Scientist: The target is an EutN/CcmL family microcompartment protein from Bacillota: MKIARVVGTVVCVQKEAALQGIKLMVMQPLDAALRADGPLYIAADGTGQAGRGDTVVVVHKGDAPLAFARDGVPVDASIIGIVDESSIQQLLMASAMEG

The starting nanobody, numbered sequentially, is: QVQLVESGGGLVQAGGSLRLSCAASGRTFGVVFVGWFRQAQGKEREFVATIVWSGSTTYYTNSVKGRFTISRDDATNTVYLQMNSLKPEDTAIYYCAALEVGDELFPELAESYNYWGQGTQVTVSS

Co-folded model of the target and the binder:
């Protein structure tokens, strides 16, 4: 699991049927210190609640291919949670324990 | 500060194929989409296809689906448009364009794109 900031939304007229009703977000990946950590990418908003400026938890297709294969969603990443500043340190500690 | 250089245009008979190239250079870290638009004589510039700069997501206008394929080569920062089964109505100047991050991105609208190449002519004879 990775942390990112939502820095934009994508508005498309033509979407795959599996993406109907799902927002696409532009993601700035973040490191453990919440600094920019790599190129921008696109993620589907699996929560339905994410917006620009939010810090989010993201699952990448490369990191969890079975989750994406089962859902059949044609995206590279999915937002699975929205976090606030008070919970970010706890999430980083939980991620390190699982690593 | 992204510079785009198109190549690969030319004259081709109906049913033929061409591959357009768009070499990107300069500051690309804010780029989200790179895509192709075209403008036929006397018409407005229209969307053809676009690809996410870092990823595999693509969008196409309906009239080119199944005939055109957009792709990206990470090693060369080059975006390609493979155009198969070309028709006279595909005749146009083809422009490469880059879309930088912002609040809302409309990858199918020319107005959303920040950087443009000079264009390459594609002419399809009947």
């Amino acid at each position: 699991m990775k942390i990112a900031r939502v820095v934009g939304t994508v508005v498309c007229v033509q979407k795959e049927a599996a993406l109907q009703g799902i927002k696409l977000m532009v993601m700035q990946p973040l490191d453990a210190a919440l600094r920019a950590d790599g190129p921008l990418y696109i993620a589907a908003d699996g929560t339905g609640q994410a917006g620009r400026g939010d810090t989010v938890v993201v699952v990448h297709k490369g990191d969890a291919p079975l989750a994406f294969a089962r859902d059949g969603v044609p995206v590279d990443a999915s937002i699975i949670g929205i976090v606030d500043e008070s919970s970010i340190q706890q999430l980083l500690m939980a991620s390190a324990m699982e690593g | 500060q992204v510079q785009l250089v198109e190549s690969g245009g030319g004259l081709v008979q109906a049913g033929g194929s061409l591959r357009l190239s768009c070499a990107a250079s300069g500051r690309t870290f804010g780029v989200v989409f790179v895509g192709w638009f075209r403008q036929a004589q006397g018409k407005e510039r229209e969307f053809v296809a676009t690809i996410v700069w870092s990823g595999s997501t693509t969008y196409y206008t309906n009239s080119v689906k199944g005939r055109f394929t957009i792709s990206r080569d990470d090693a060369t920062n080059t975006v390609y448009l493979q155009m198969n089964s070309l028709k006279p109505e595909d005749t146009a100047i083809y422009y490469c364009a880059a879309l930088e991050v912002g609040d809302e991105l409309f990858p199918e609208l020319a107005e959303s794109y920040n950087y443009w190449g000079q264009g390459t002519q594609v002419t399809v004879s009947s």

Colleague: All structures and binding effects here are model predictions, untested by any assay.

Scientist: What does F29D/T57S/Y59F/L105P do?

Colleague: Predicted binding is much weaker, and the complex cannot be placed reliably. The binder's Leu105, in CDR3, originally pairs its backbone with target Thr9 and Val11 and rests against Val10. Proline has no backbone NH to donate, which could break that pairing. The other replacements may contribute, since binder Tyr59 lies against target Cys12, while Phe29 and Thr57 graze the surface.

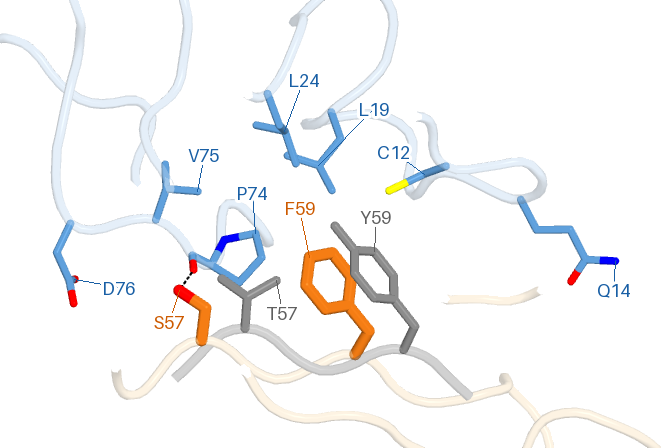
Y59F and T57S near target Cys12 and Asp76, with old side chains gray, new ones orange and target residues blue. Dashes in these pictures mark polar contacts in a single prediction; the text goes by what most predictions agree on, which may be fewer bonds.

Scientist: And D103S/F106Y/P107E, all in CDR3?

Colleague: Predicted affinity decreases sharply, with no dependable pose. In the incumbent, still the starting design, Asp103 forms a salt bridge with target Arg52, while Phe106 and Pro107 cover target Val11 and Val10. Serine cannot keep the charge pair, and glutamate beside a valine is plausibly a poor match.

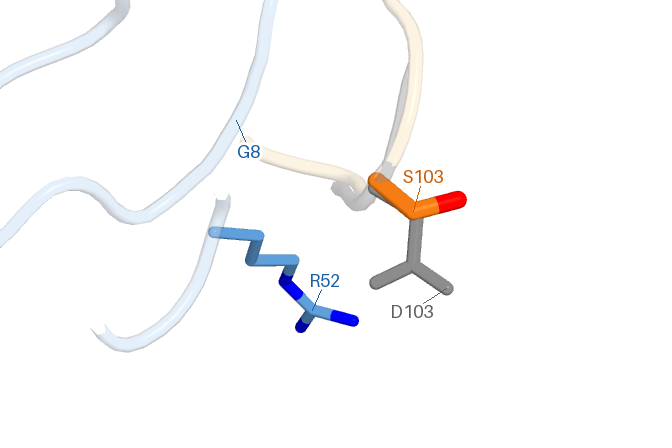
D103S with target Gly8 and Arg52.

Scientist: How about V52L/F106T/E108G?

Colleague: That is predicted to be strongly deleterious, and the binding mode becomes uncertain. The incumbent's Val52, in CDR2, contacts target Ile42, and its Glu108 lies along target Cys12 and Val13, hydrogen-bonding to the Val13 backbone. Glycine removes that side chain and may loosen CDR3, but its effect is entangled with the other replacements.

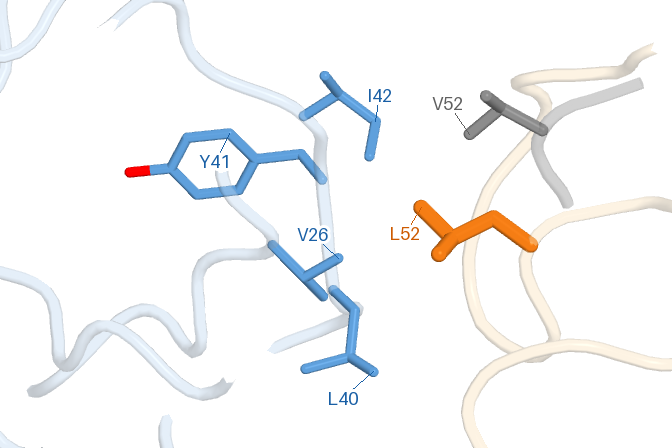
V52L near target Tyr41 and Ile42.

Scientist: What happens with G55R/Y59G/G102M?

Colleague: Predicted binding is reduced. In CDR2, the new Arg55 reaches target Tyr41 and forms a salt bridge with Asp76, but binder Ser56 loses its hydrogen bonds to that aspartate. Gly59 gives up the tyrosine's contact with target Cys12, and binder Val32 leaves target Ile42. Met102, like the glycine, only brushes the target. The new charge pair apparently cannot offset the losses.

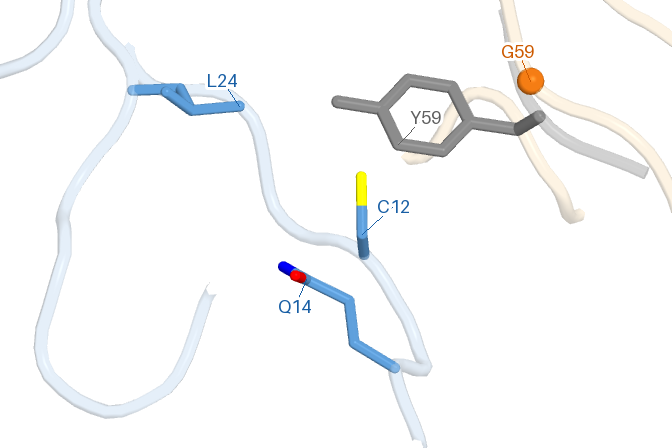
Y59G with target Cys12, Gln14 and Leu24.

Scientist: Where does G30N/F106T/E108Q leave us?

Colleague: Predicted binding is essentially unchanged, so the incumbent stays. Thr106 still contacts target Val11, suggesting that an aromatic ring is dispensable there. Gln108 preserves the glutamate's contacts and extends to target Gln14, including a hydrogen bond to its backbone. In CDR1, Asn30 remains at the fringe near target Leu40.

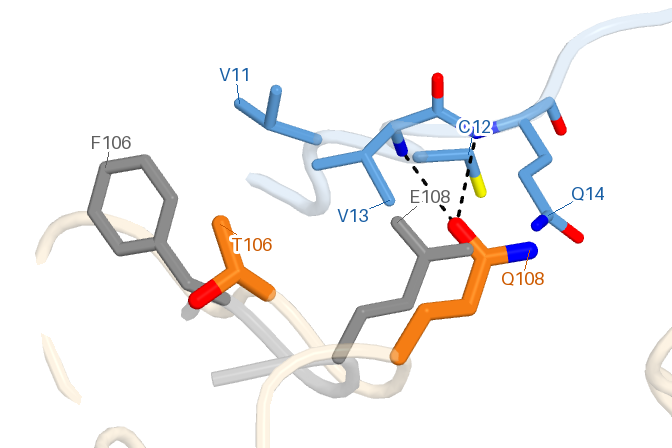
E108Q and F106T along target Val11 to Gln14.

Scientist: Next is S54D/S56I/D103N.

Colleague: This step is predicted to diminish binding. Ile56 sits against target Asp76 without the serine's hydrogen bonds, leaving a greasy group beside a charge. Binder residue 54 shifts from target Pro39 to Tyr41, and Val32 loses target Ile42. Asn103 keeps the backbone pairing with target Thr9 but trades the Arg52 salt bridge for a hydrogen bond. Any of these could matter.

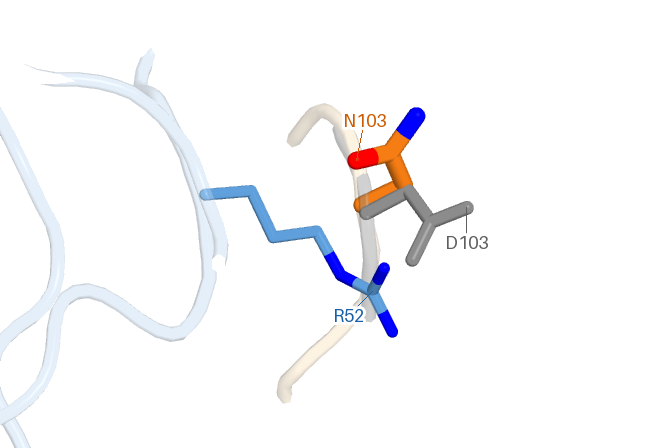
D103N beside target Arg52.

Scientist: What comes of F33Y/D103T/F106Q?

Colleague: A large decrease in predicted affinity. Tyr33 in CDR1 and Gln106 in CDR3 still contact target Val10 and Val11 respectively, and Thr103 retains the hydrogen bonds to target Thr9. Only the salt bridge to target Arg52 clearly disappears. Added polarity beside the valines might also cost something, but the contacts do not fully explain so large a drop.

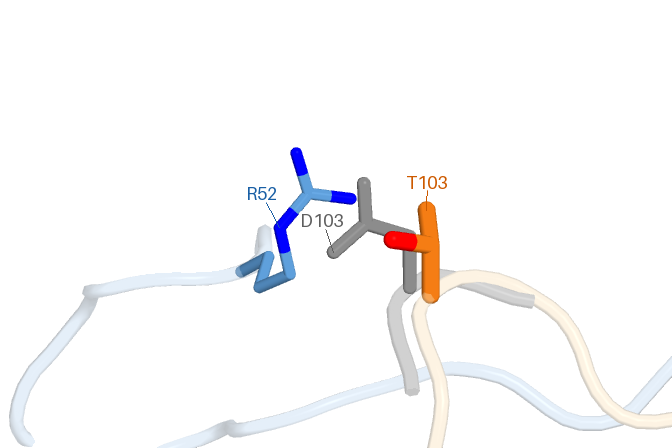
D103T beside target Arg52.

Scientist: Suppose we take G30R/D103H/L105G/F106S.

Colleague: Predicted binding is far weaker, with no credible placement. Gly105 and Ser106 strip away side chains that cover target Val10 and Val11 in the incumbent, and His103 removes the negative partner of target Arg52. My inference is that CDR3 loses too much support at once, although the bulky Arg30 could also interfere.

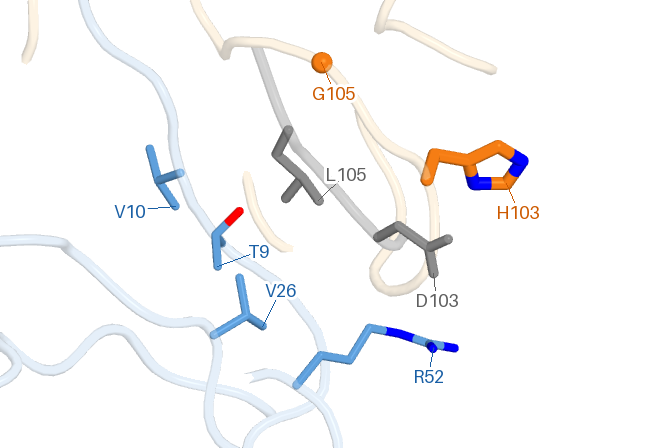
L105G and D103H, with the variant laid onto the earlier design's pose, near target Thr9, Val10, Val26 and Arg52.

Scientist: What about V32I/S56H/L105E?

Colleague: It is predicted to diminish binding greatly, and no pose is trustworthy. Glu105 would put a charge where leucine meets target Val10, and burying an unpaired charge is usually costly. Ile32 enlarges a side chain already touching target Val26 and Ile42, while His56 replaces the small hydroxyl-bearing residue bonded to target Asp76.

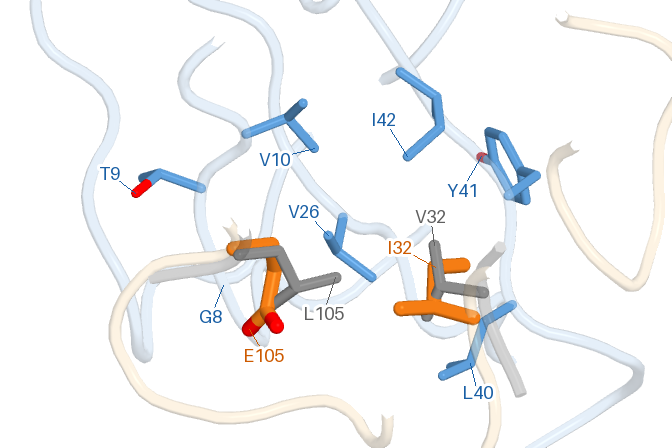
L105E and V32I near target Val10, Val26 and Ile42.

Scientist: And F33L/D103E/E104G?

Colleague: Predicted binding is greatly reduced, leaving the arrangement unresolved. Glu103 keeps the charge but is longer, so it might not suit both the backbone pairing with target Thr9 and the reach to Arg52. Leu33 removes a ring from target Val10. Binder Glu104 has little contact to lose, though glycine could make the loop floppier.

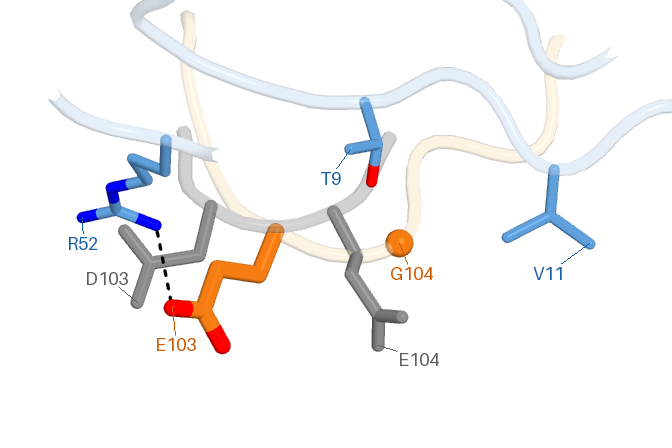
D103E and E104G with target Thr9, Val11 and Arg52.

Scientist: How does S54I/V101L/E104H fare?

Colleague: Predicted affinity decreases steeply, and the model finds no convincing complex. The incumbent's Val101, in CDR3, sits against target Val7 and Leu40, and its Ser54 meets target Pro39. Leucine and isoleucine are both larger than what they replace, so crowding is possible. His104 alters a marginal contact, and its share is unknown.

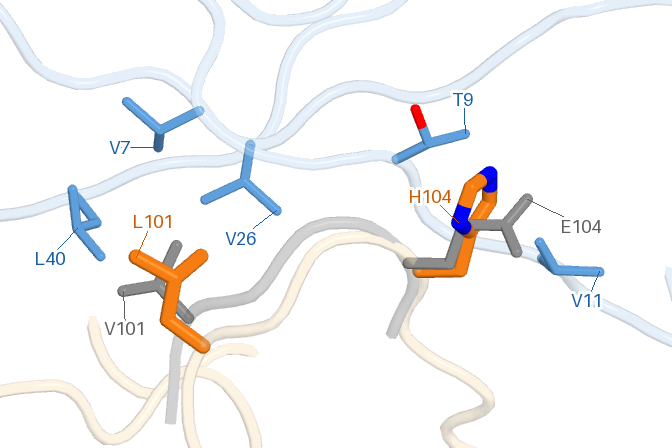
V101L and E104H near target Val7, Thr9, Val11 and Leu40.

Scientist: Now V52L/S56D/F106T.

Colleague: The combination is predicted to be deleterious. Leu52 adds target Tyr41 to its Ile42 contact, Thr106 stays on target Val11, and binder Ser54 gains a hydrogen bond to the target's Leu40 backbone. However, Asp56 scarcely reaches target Asp76. Binder Val32 and Phe33 also lose target Ile42 and Val10, and Asp103 loses a hydrogen bond to target Thr9. The fit seems to shift unfavorably.

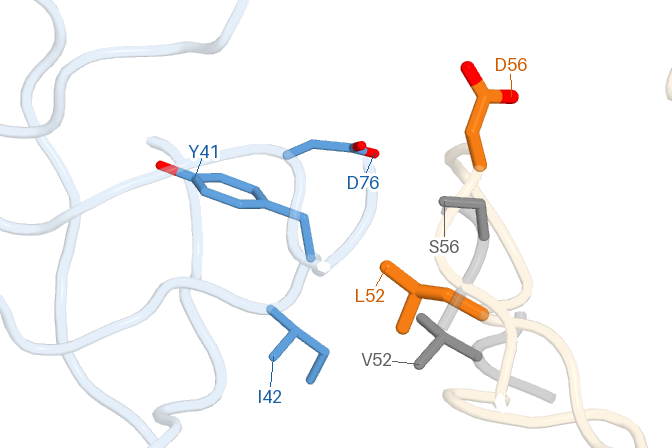
V52L and S56D with target Tyr41, Ile42 and Asp76.

Scientist: What is the prediction for S54G/D103N/L105I/F106T?

Colleague: Predicted binding is stronger, and this becomes the incumbent. Gly54 forms a backbone-to-backbone hydrogen bond with target Leu40, perhaps because losing the side chain allows a closer approach. Ile105 keeps the pairing with target Thr9 and Val11 and now reaches Val26 as well as Val10. Thr106 adds a hydrogen bond to the Val11 backbone, and Asn103 hydrogen-bonds to target Arg52 in place of the salt bridge.

Binder Val32, Val52 and Val101 gain contacts with target Leu40, Tyr41 and Val26 respectively, although Phe33 leaves Val10. D103N and F106T also appear in unsuccessful steps, so the credit belongs to the combination.

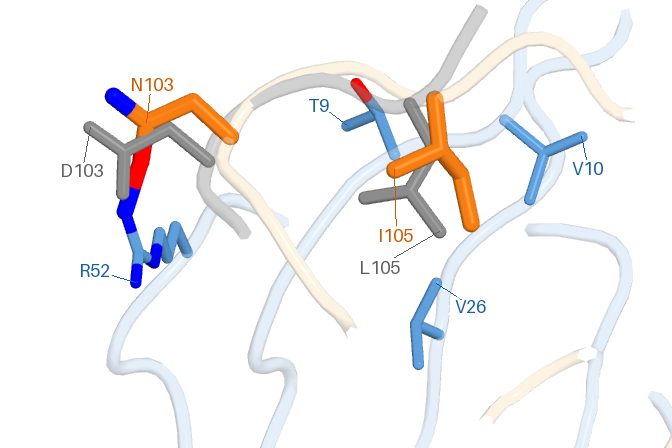
L105I and D103N with target Thr9, Val10, Val26 and Arg52.

Scientist: From that incumbent, what does F29L/G54R/E104K do?

Colleague: It is predicted to be highly deleterious, with no reliable pose. Arg54 puts a long side chain where glycine bonds to the target's Leu40 backbone, possibly obstructing that approach. Lys104 reverses the charge of a residue now resting on target Val11, while Leu29 changes only a glancing contact.

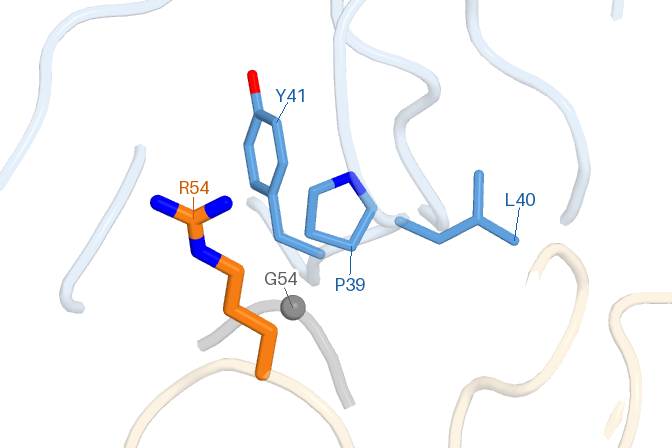
G54R beside target Pro39, Leu40 and Tyr41.

Scientist: And V52S/S56D/G102S?

Colleague: Predicted binding is improved, and these replacements are carried forward too. Ser52 exchanges the valine's contacts with target Tyr41 and Ile42 for a hydrogen bond to Asp76, while binder Thr57 comes to rest on Ile42. Asp56 keeps only the backbone hydrogen bond to Asp76, and Ser102 makes little contact. Binder Asn103 settles against target Arg52 and Glu108 bonds to the target's Gln14 backbone, though Val32 loses Leu40.

Asp56 also accompanies Leu52 in a weaker design, so its surroundings probably matter. A small hydrogen-bond donor at 52 may suit Asp76, but no step isolates that.

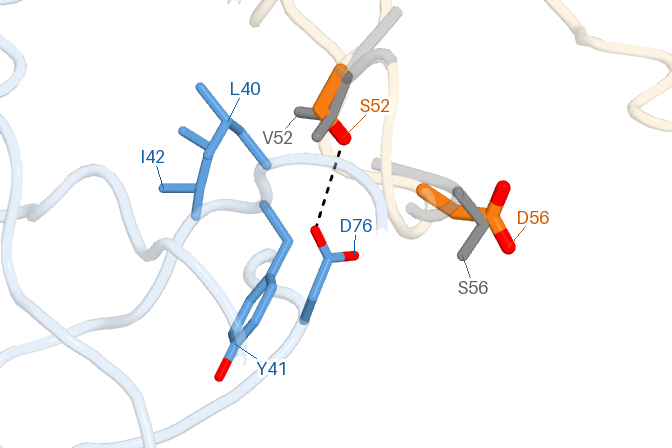
V52S and S56D near target Tyr41, Ile42 and Asp76.

Scientist: What follows from G54D/G55N/N103A/L109I?

Colleague: Predicted binding is much weaker than the incumbent's. Asp54 touches target Leu40 and Tyr41 but forfeits glycine's backbone hydrogen bond. Ala103 keeps the pairing with target Thr9 yet cannot hydrogen-bond to Arg52. Binder Thr57 and Ile105 lose target Ile42 and Val26, while Asn55 remains peripheral and Ile109 stays on target Val13. Both CDR2 and CDR3 appear to loosen.

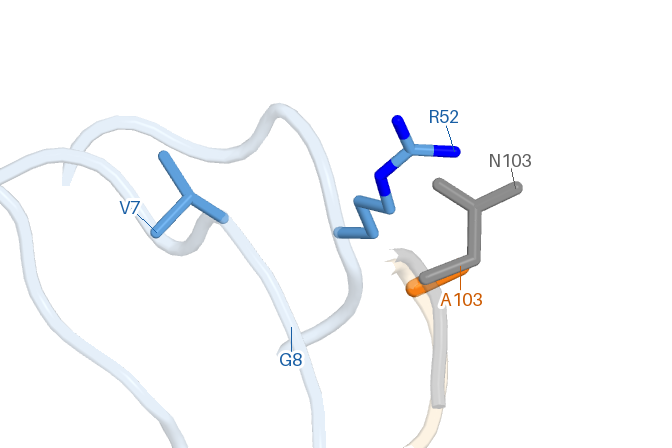
N103A with target Val7, Gly8 and Arg52.

Scientist: How about V32Y/S52G/D56R/I105L?

Colleague: Predicted affinity decreases markedly, and the pose is lost. Tyr32 may be too large for valine's place against target Val26. Gly52 removes the hydroxyl bonded to target Asp76, and Arg56, though opposite in charge to that aspartate, does not rescue the design. Leu105 is compatible with the starting complex, making it a less likely sole cause.

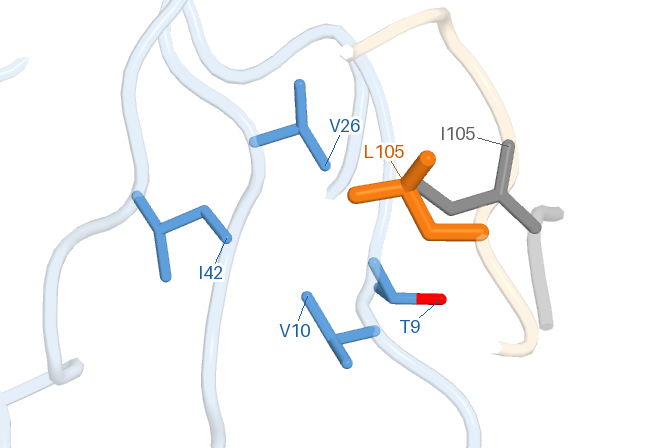
I105L with target Thr9, Val10, Val26 and Ile42.

Scientist: What does G30M/V31T/S52G/G55I give?

Colleague: Predicted binding is strongly reduced. Ile55 gains contact with target Tyr41 and Ile42, but Gly52 no longer bonds to Asp76. Binder Gly54 loses its hydrogen bond to target Leu40, and Ile105 leaves target Val26. In CDR1, Met30 merely skims Leu40 and Thr31 drifts clear. The added bulk at 55 may displace the loop.

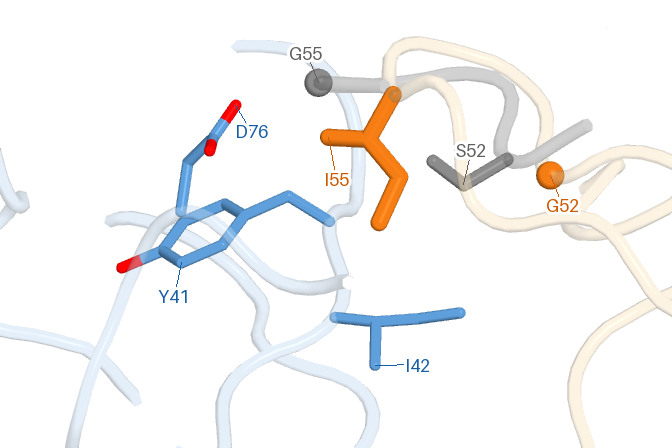
G55I and S52G with target Tyr41, Ile42 and Asp76.

Scientist: And G30W/D56S/T57S/V101K?

Colleague: That is predicted to diminish binding severely, with no dependable structure. Lys101 would bring a charge among target Val7, Val26 and Leu40, a likely penalty. Ser57 keeps a hydroxyl for target Asp76 but lacks threonine's methyl, which may help cover Ile42. Ser56 restores the starting residue, and Trp30 adds bulk at the edge.

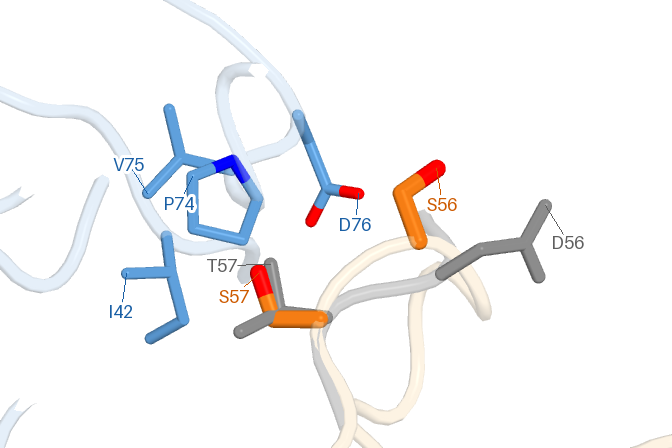
T57S and D56S, with the variant laid onto the earlier design's pose, near target Ile42 and Asp76.

Scientist: Which design is best overall?

Colleague: The one carrying V52S/S54G/S56D/G102S/D103N/L105I/F106T. Its predicted binding is far stronger than the starting design's, and its modelled interface is confident: QVQLVESGGGLVQAGGSLRLSCAASGRTFGVVFVGWFRQAQGKEREFVATISWGGDTTYYTNSVKGRFTISRDDATNTVYLQMNSLKPEDTAIYYCAALEVSNEITPELAESYNYWGQGTQVTVSS

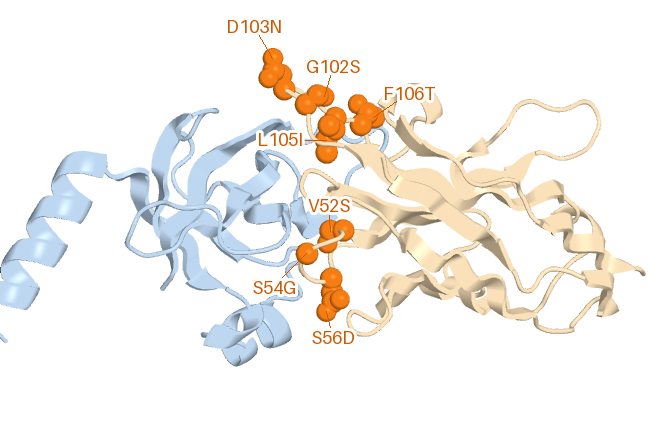
The final complex, with the target pale blue, the binder pale orange and side chains that differ from the start as orange spheres.

Scientist: So what does this target want from a binder?

Colleague: The predictions favor a CDR3 that pairs its backbone with target Thr9 and Val11 through positions 103 and 105. They favor compact hydrophobic side chains, Val32, Val101 and Ile105, over the patch formed by target Val7, Val10, Val26 and Leu40. Position 103 does well with a short polar partner for target Arg52, and it need not be charged. Binder Thr106 and Glu108 bond to the target backbone from Val11 to Gln14, with glutamine apparently tolerated at 108, while Pro107 covers Val10.

In CDR2, they favor Gly54 against the target's Leu40 backbone, the hydroxyl-bearing Ser52 and Thr57 at target Asp76, and Tyr59 on Cys12. Target Ile42 is covered by binder Phe33 and Thr57.

They disfavor charges in the hydrophobic patch, proline or glycine at 105, larger side chains at 54 and 55, and new contacts bought at the expense of existing hydrogen bonds. Every step combines replacements, so these preferences for individual positions remain inferences.